# A nanobody against caspase 9, one replacement after another

The nanobody covers a mostly helical surface of caspase 9, where acidic and basic side chains surround a small hydrophobic patch. Caspase 9 is an initiator protease of apoptosis.

Target sequence: MDEADRRLLRRCRLRLVEELQVDQLWDALLSRELFRPHMIEDIQRAGSGSRRDQARQLIIDLETRGSQALPLFISCLEDTGQDMLASFLRTNRCS

Starting nanobody: QVQLQESGGGLVQPGGSLRLSCAASGFTISNNNMYWVRQAPEKGLEWVSTIFKKEGKIYYKESVKGRFTVSRDNAKNTLYLQMNSLKPEDAAQYYCATSLEGYYHLLFAYRGQGTQVTVSS

Numbering runs sequentially along each chain and follows no antibody scheme. All structures and binding effects here are computed estimates that experiments would have to confirm.

Each round starts from the best design so far. Replacements are always in the binder, whose three recognition loops are CDR1, CDR2 and CDR3.

## Round 1: F108→L

Q: What happens when leucine replaces a phenylalanine in CDR3?

A: F108→L comes out ahead in the prediction and is carried forward. The ring rests on target L30 and P37. Leucine keeps only the P37 contact but adds a backbone hydrogen bond to target E41. Binder L106 now meets target R45, and binder L107 gains a backbone hydrogen bond to target Q44, so the smaller side chain may let the loop settle closer.

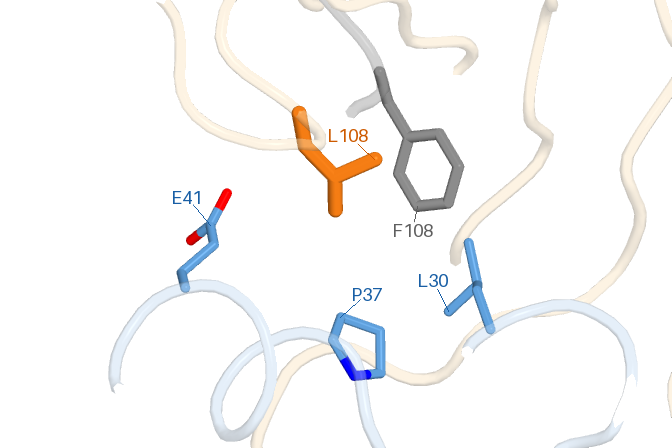
F108→L near target L30, P37 and E41, with the old side chain gray, the new one orange and target residues blue. Only one of the repeated predictions is pictured each time, with dashes for its possible hydrogen bonds; some don't hold up in repeat predictions, and the text doesn't count them.

## Round 2: T50→H

Q: How does histidine fare at this CDR2 position?

A: T50→H is expected to be a much weaker binder. Threonine only grazes target L30 and S31, and with histidine the complex cannot be modelled reliably. The ring may need more room than the site offers.

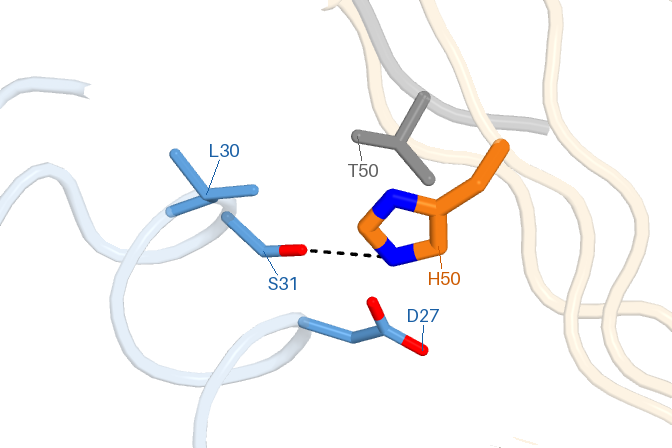
T50→H beside target D27, L30 and S31.

## Round 3: N33→D

Q: What follows from turning a CDR1 amide into an acid?

A: Predicted affinity is far lower with N33→D. Asparagine hydrogen-bonds to target D27, whereas the variant has no dependable placement. Aspartate lacks the amide's hydrogen-bond donor and probably repels the target's carboxylate.

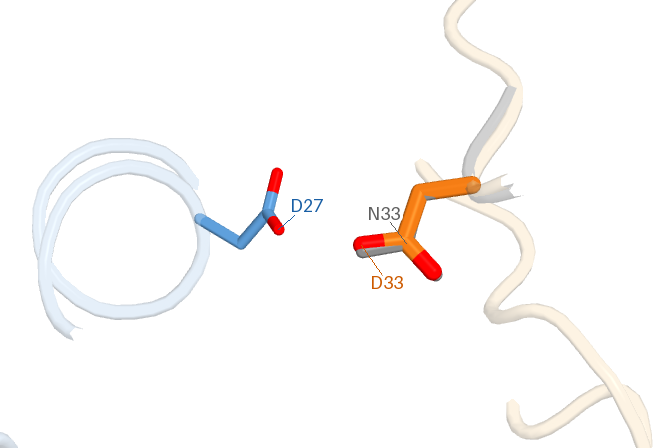
N33→D near target D27, with the variant laid onto the earlier design's pose.

## Round 4: T50→F

Q: What does a nonpolar ring do at position 50?

A: T50→F is strongly disfavored by the calculation. Threonine's light touch on target L30 and S31 gives way to an uncertain binding mode. Histidine and phenylalanine differ in polarity but fare alike, which points to bulk as the problem.

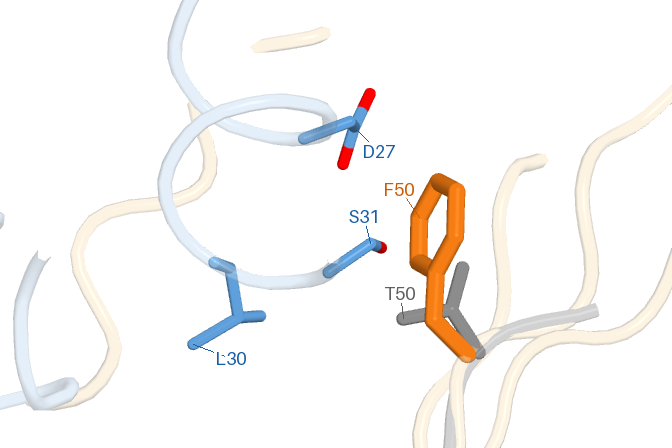
T50→F beside target D27, L30 and S31.

## Round 5: E55→N/L106→N

Q: What is the effect of new asparagines in CDR2 and CDR3?

A: E55→N/L106→N comes out far behind in the prediction. Binder E55 has no lasting target contact, while L106 lies against target Q44 and R45. No trustworthy complex emerges for the variant. Losing leucine's packing is a plausible cause, but this round cannot separate the replacements.

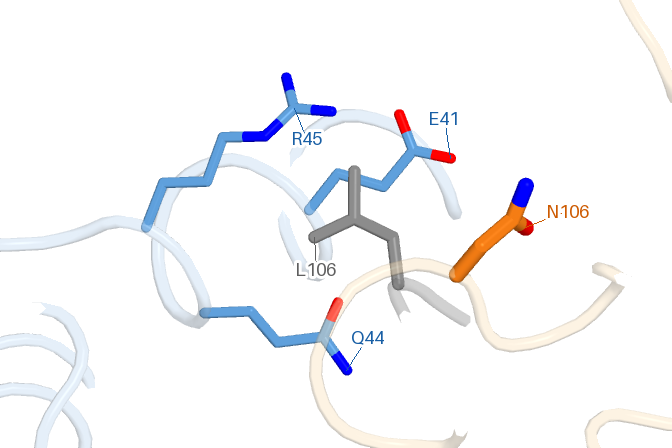
L106→N near target E41, Q44 and R45.

## Round 6: H105→Y

Q: How does tyrosine compare with histidine in CDR3?

A: With H105→Y, predicted affinity is much lower. Histidine merely brushes target Q44, yet the variant cannot be placed with any certainty. So faint a contact does not explain so large a loss.

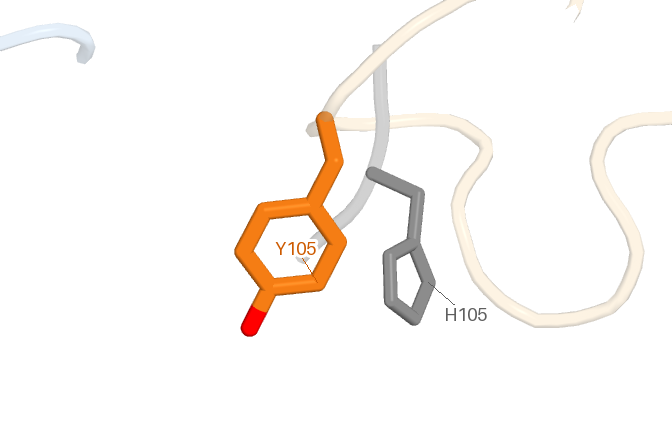
H105→Y, with no target residue close enough to be drawn.

## Round 7: Y35→F

Q: What happens when a CDR1 tyrosine loses its hydroxyl?

A: Y35→F is expected to be a much stronger binder and becomes the best design so far. The ring still sits against target D27 and L30, although the hydrogen bond to D27 is gone. Among other shifts, binder F52 gains contact with target S31 and binder H105 with target W26, while binder L107 leaves target L30. A partly buried hydroxyl may cost more in lost contact with water than its hydrogen bond repays.

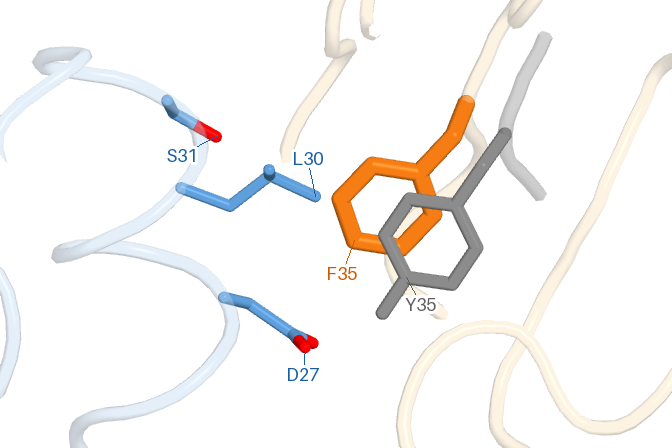
Y35→F beside target D27, L30 and S31.

## Round 8: Y59→D/L107→Q

Q: How does the design respond to more polar side chains in CDR2 and CDR3?

A: The calculation heavily disfavors Y59→D/L107→Q. Binder Y59 leans on target S31 and R32 and hydrogen-bonds to R32 and D79, while binder L107 covers target W26, P37 and I40. The variant finds no convincing orientation. Glutamine probably suits that hydrophobic patch poorly, and aspartate may repel D79, but either replacement could be responsible.

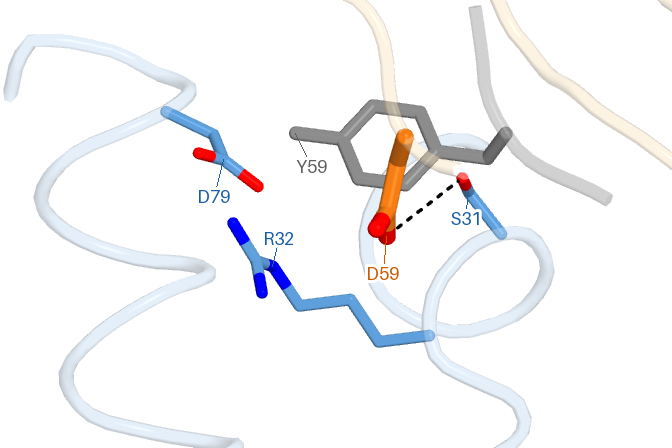
Y59→D near target S31, R32 and D79.

## Round 9: F35→I/S99→R

Q: What comes of pairing isoleucine in CDR1 with arginine in CDR3?

A: Predicted affinity is higher with F35→I/S99→R, and both replacements are kept alongside L108. Isoleucine retains the contact with target L30 and gives up D27. Where serine hardly reaches target D27, arginine lies against target W26 and hydrogen-bonds to the backbone of D23.

Binder N33, Y103 and L106 gain packing on target D27, D23 and Q44 respectively, while binder H105 loses its contacts with W26 and D27. Arginine's reach may help, though the gain belongs to the pair.

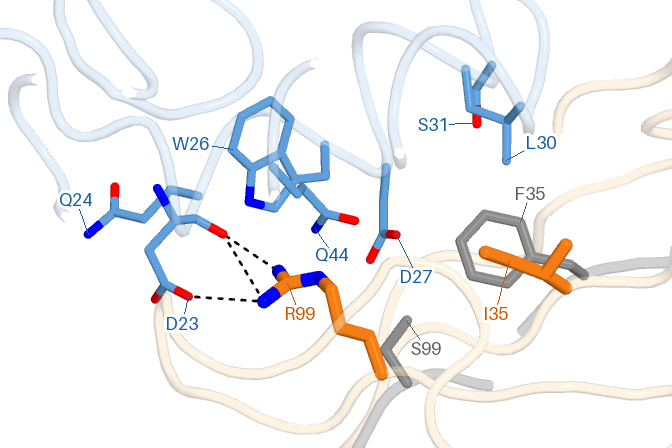
F35→I/S99→R among target residues including D23, W26, D27 and L30.

## Round 10: Y59→L/R99→A

Q: What do smaller, nonpolar side chains do at these positions?

A: Y59→L/R99→A falls far behind in the prediction. Tyrosine at this stage touches target S31, and leucine touches both S31 and R32. Alanine, however, loses arginine's hold on target D23 and W26, and binder E62 loses its backbone hydrogen bond to target E33. The missing arginine is a likely contributor, although it is not tested alone.

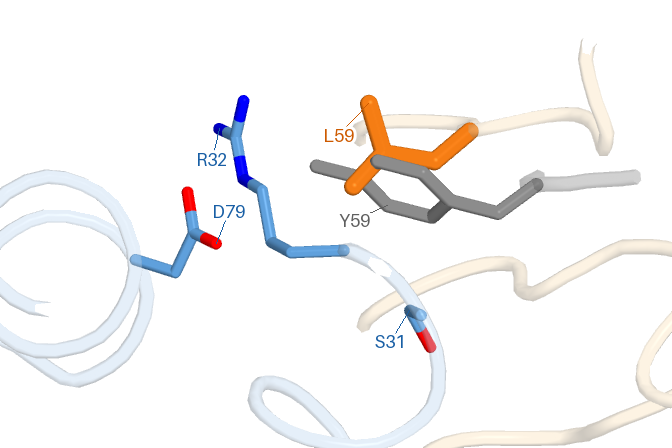
Y59→L near target S31, R32 and D79.

## Round 11: R99→S/L106→N

Q: What if serine returns to position 99 while asparagine takes position 106?

A: R99→S/L106→N is expected to be a far weaker binder. It removes CDR3 side chains that engage target D23 and W26 (arginine) and Q44 and R45 (leucine), and the resulting complex is too uncertain to interpret. Short polar residues probably cannot cover the same surface.

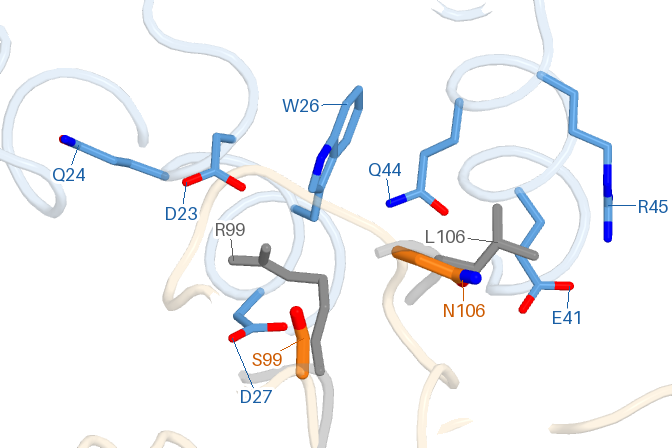
R99→S/L106→N laid onto the earlier design's pose, near target D23, W26, Q44 and R45.

## Round 12: I35→N/Y59→Q

Q: How do amides fare in CDR1 and CDR2?

A: I35→N/Y59→Q has much lower predicted affinity. Position 35 trades packing on target L30 for a hydrogen bond to D27. Glutamine keeps tyrosine's contact with target S31 and adds a hydrogen bond there, but binder T50 loses its own. The new polar bonds apparently do not repay what is lost.

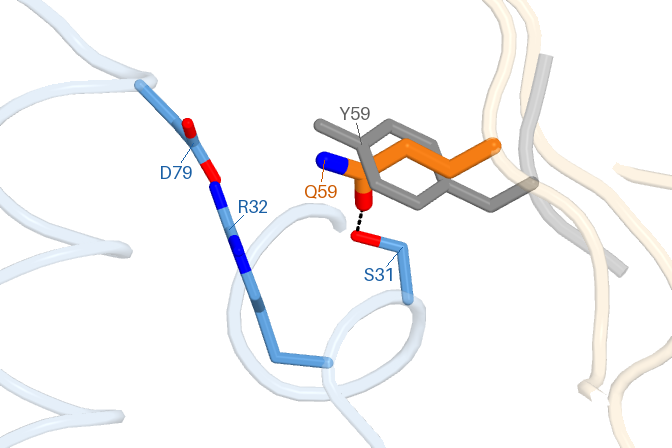
Y59→Q near target S31, R32 and D79.

## Round 13: L107→W

Q: What does a larger hydrophobic residue do at this CDR3 position?

A: L107→W is sharply disfavored by the calculation. Leucine contacts target W26, L30, P37 and I40 and makes a backbone hydrogen bond to Q44. Tryptophan loses W26 and that bond, while binder H105 loses its bond to Q44 and binder L106 leaves target R45. The large ring seems to push the loop out of place.

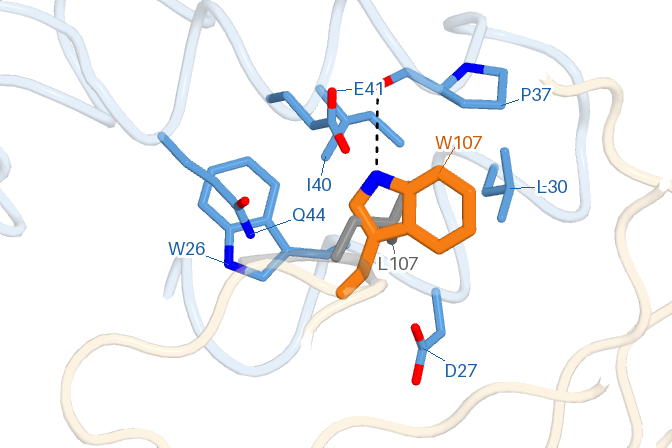
L107→W among target W26, L30, P37, I40 and Q44.

## Round 14: N33→K/R99→L

Q: What happens when CDR1 gains a positive charge and CDR3 loses one?

A: The prediction puts N33→K/R99→L far behind. Asparagine's hydrogen bond to target D27 and arginine's to the backbone of target D23 are both at stake, and the variant has no well-defined position. Lysine could in principle pair with D27, but any such benefit appears insufficient in this combination.

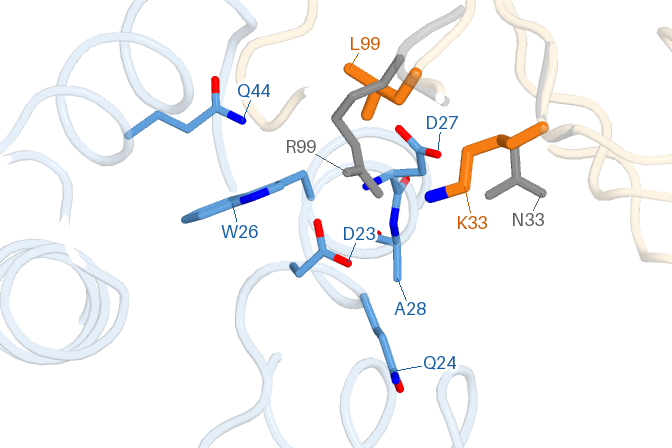
N33→K/R99→L laid onto the earlier design's pose, near target D23, W26 and D27.

## Round 15: Y103→F

Q: What happens when a CDR3 tyrosine loses its hydroxyl?

A: Predicted affinity is about the same with Y103→F, so tyrosine stays. It rests on target D23 and R51, whereas phenylalanine makes no persistent contact. Those contacts seem to contribute little.

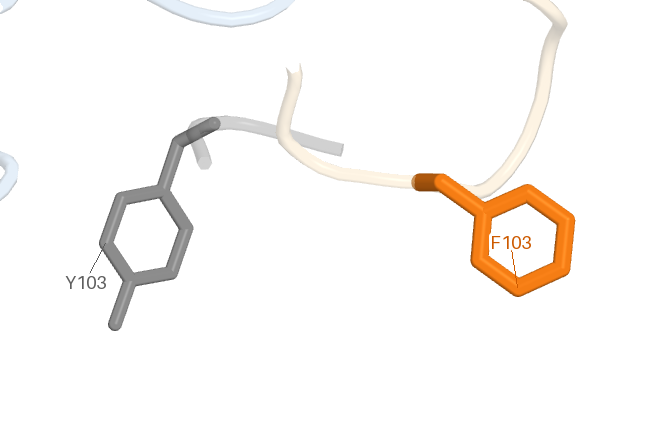
Y103→F, with the old binder laid onto the new pose and no target residue close enough to be drawn.

## Round 16: I35→N/Y59→N

Q: How does asparagine fare at both positions 35 and 59?

A: I35→N/Y59→N is expected to be a much weaker binder. As in round 12, the new amides hydrogen-bond to target D27 and S31, while position 35 leaves target L30 and binder T50 loses its bond to S31. Both rounds fit a preference for a nonpolar residue at 35, though both also remove Y59.

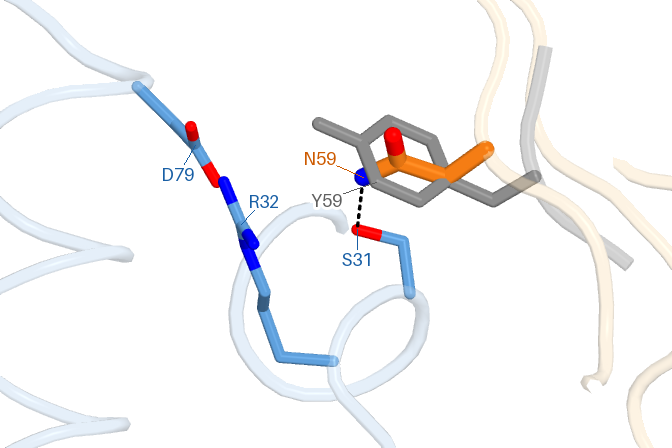
Y59→N near target S31, R32 and D79.

## Round 17: F52→Y

Q: What does adding a hydroxyl to this CDR2 ring do?

A: F52→Y comes out roughly level in the prediction and is not carried forward. Both rings lie on target D27. Tyrosine exchanges contact with target S31 for a hydrogen bond to the backbone of A28, apparently an even trade.

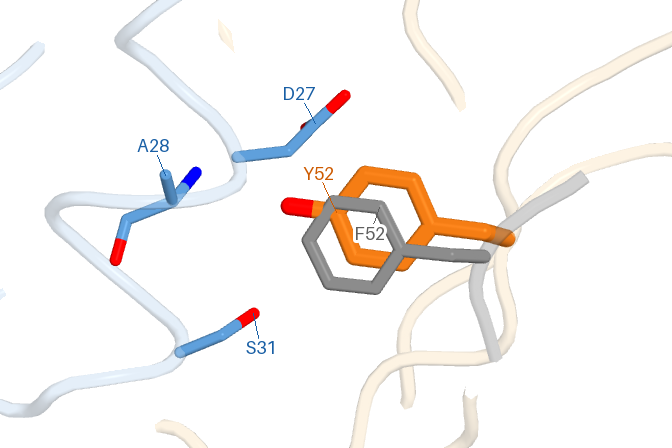
F52→Y beside target D27, A28 and S31.

## Round 18: L106→N

Q: What does asparagine at position 106 do by itself?

A: Predicted affinity is lower with L106→N, so leucine stays. Leucine lies along target Q44 and R45, while asparagine only skims Q44. Binder R99 and H105 also lose their hydrogen bonds to target D23 and Q44, suggesting that leucine steadies the loop. Round 11 adds R99→S to this same variant and falls further, which supports a role for the arginine.

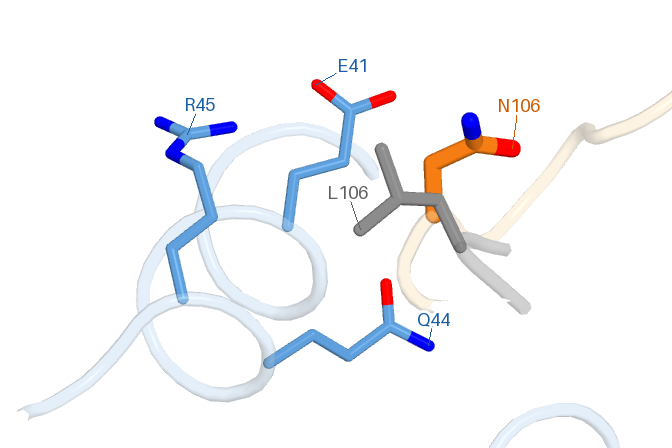
L106→N near target E41, Q44 and R45.

## The best design: Y35→I/S99→R/F108→L

The design from round 9 is the best overall. It is expected to be a much stronger binder than the start, and its interface is modelled with confidence.

Final nanobody: QVQLQESGGGLVQPGGSLRLSCAASGFTISNNNMIWVRQAPEKGLEWVSTIFKKEGKIYYKESVKGRFTVSRDNAKNTLYLQMNSLKPEDAAQYYCATRLEGYYHLLLAYRGQGTQVTVSS

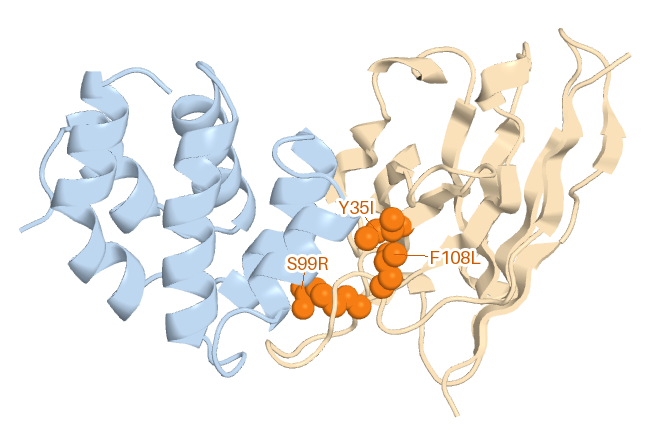
The whole final complex, with the target pale blue, the binder pale orange and the side chains that differ from the start as orange spheres.

## What this target wants from a binder

The predictions favor medium-sized hydrophobic residues in CDR3. Binder L107 covers the target patch of W26, L30, P37 and I40, binder L106 lies along target Q44 and R45, and leucine is preferred to phenylalanine at 108. They also favor a nonpolar residue at binder position 35 against target L30, with the best result from isoleucine paired with an arginine at 99 that reaches target W26 and D23.

Around this core, the favored design keeps the neutral amide of N33 facing target D27, and the small T50 and aromatic Y59 beside target S31. The binder's framework residues W47, K61 and E62 contact target E33 but are not varied. Binder positions 52 and 103 accept either phenylalanine or tyrosine.

The calculations disfavor rings at binder position 50, aspartate at 33, tyrosine at 105, asparagine at 106 and tryptophan at 107. Paired replacements that put polar side chains at 35 or 107 also fall behind. On this surface, an extra hydrogen bond does not by itself raise predicted affinity, especially when it comes at the cost of nonpolar packing.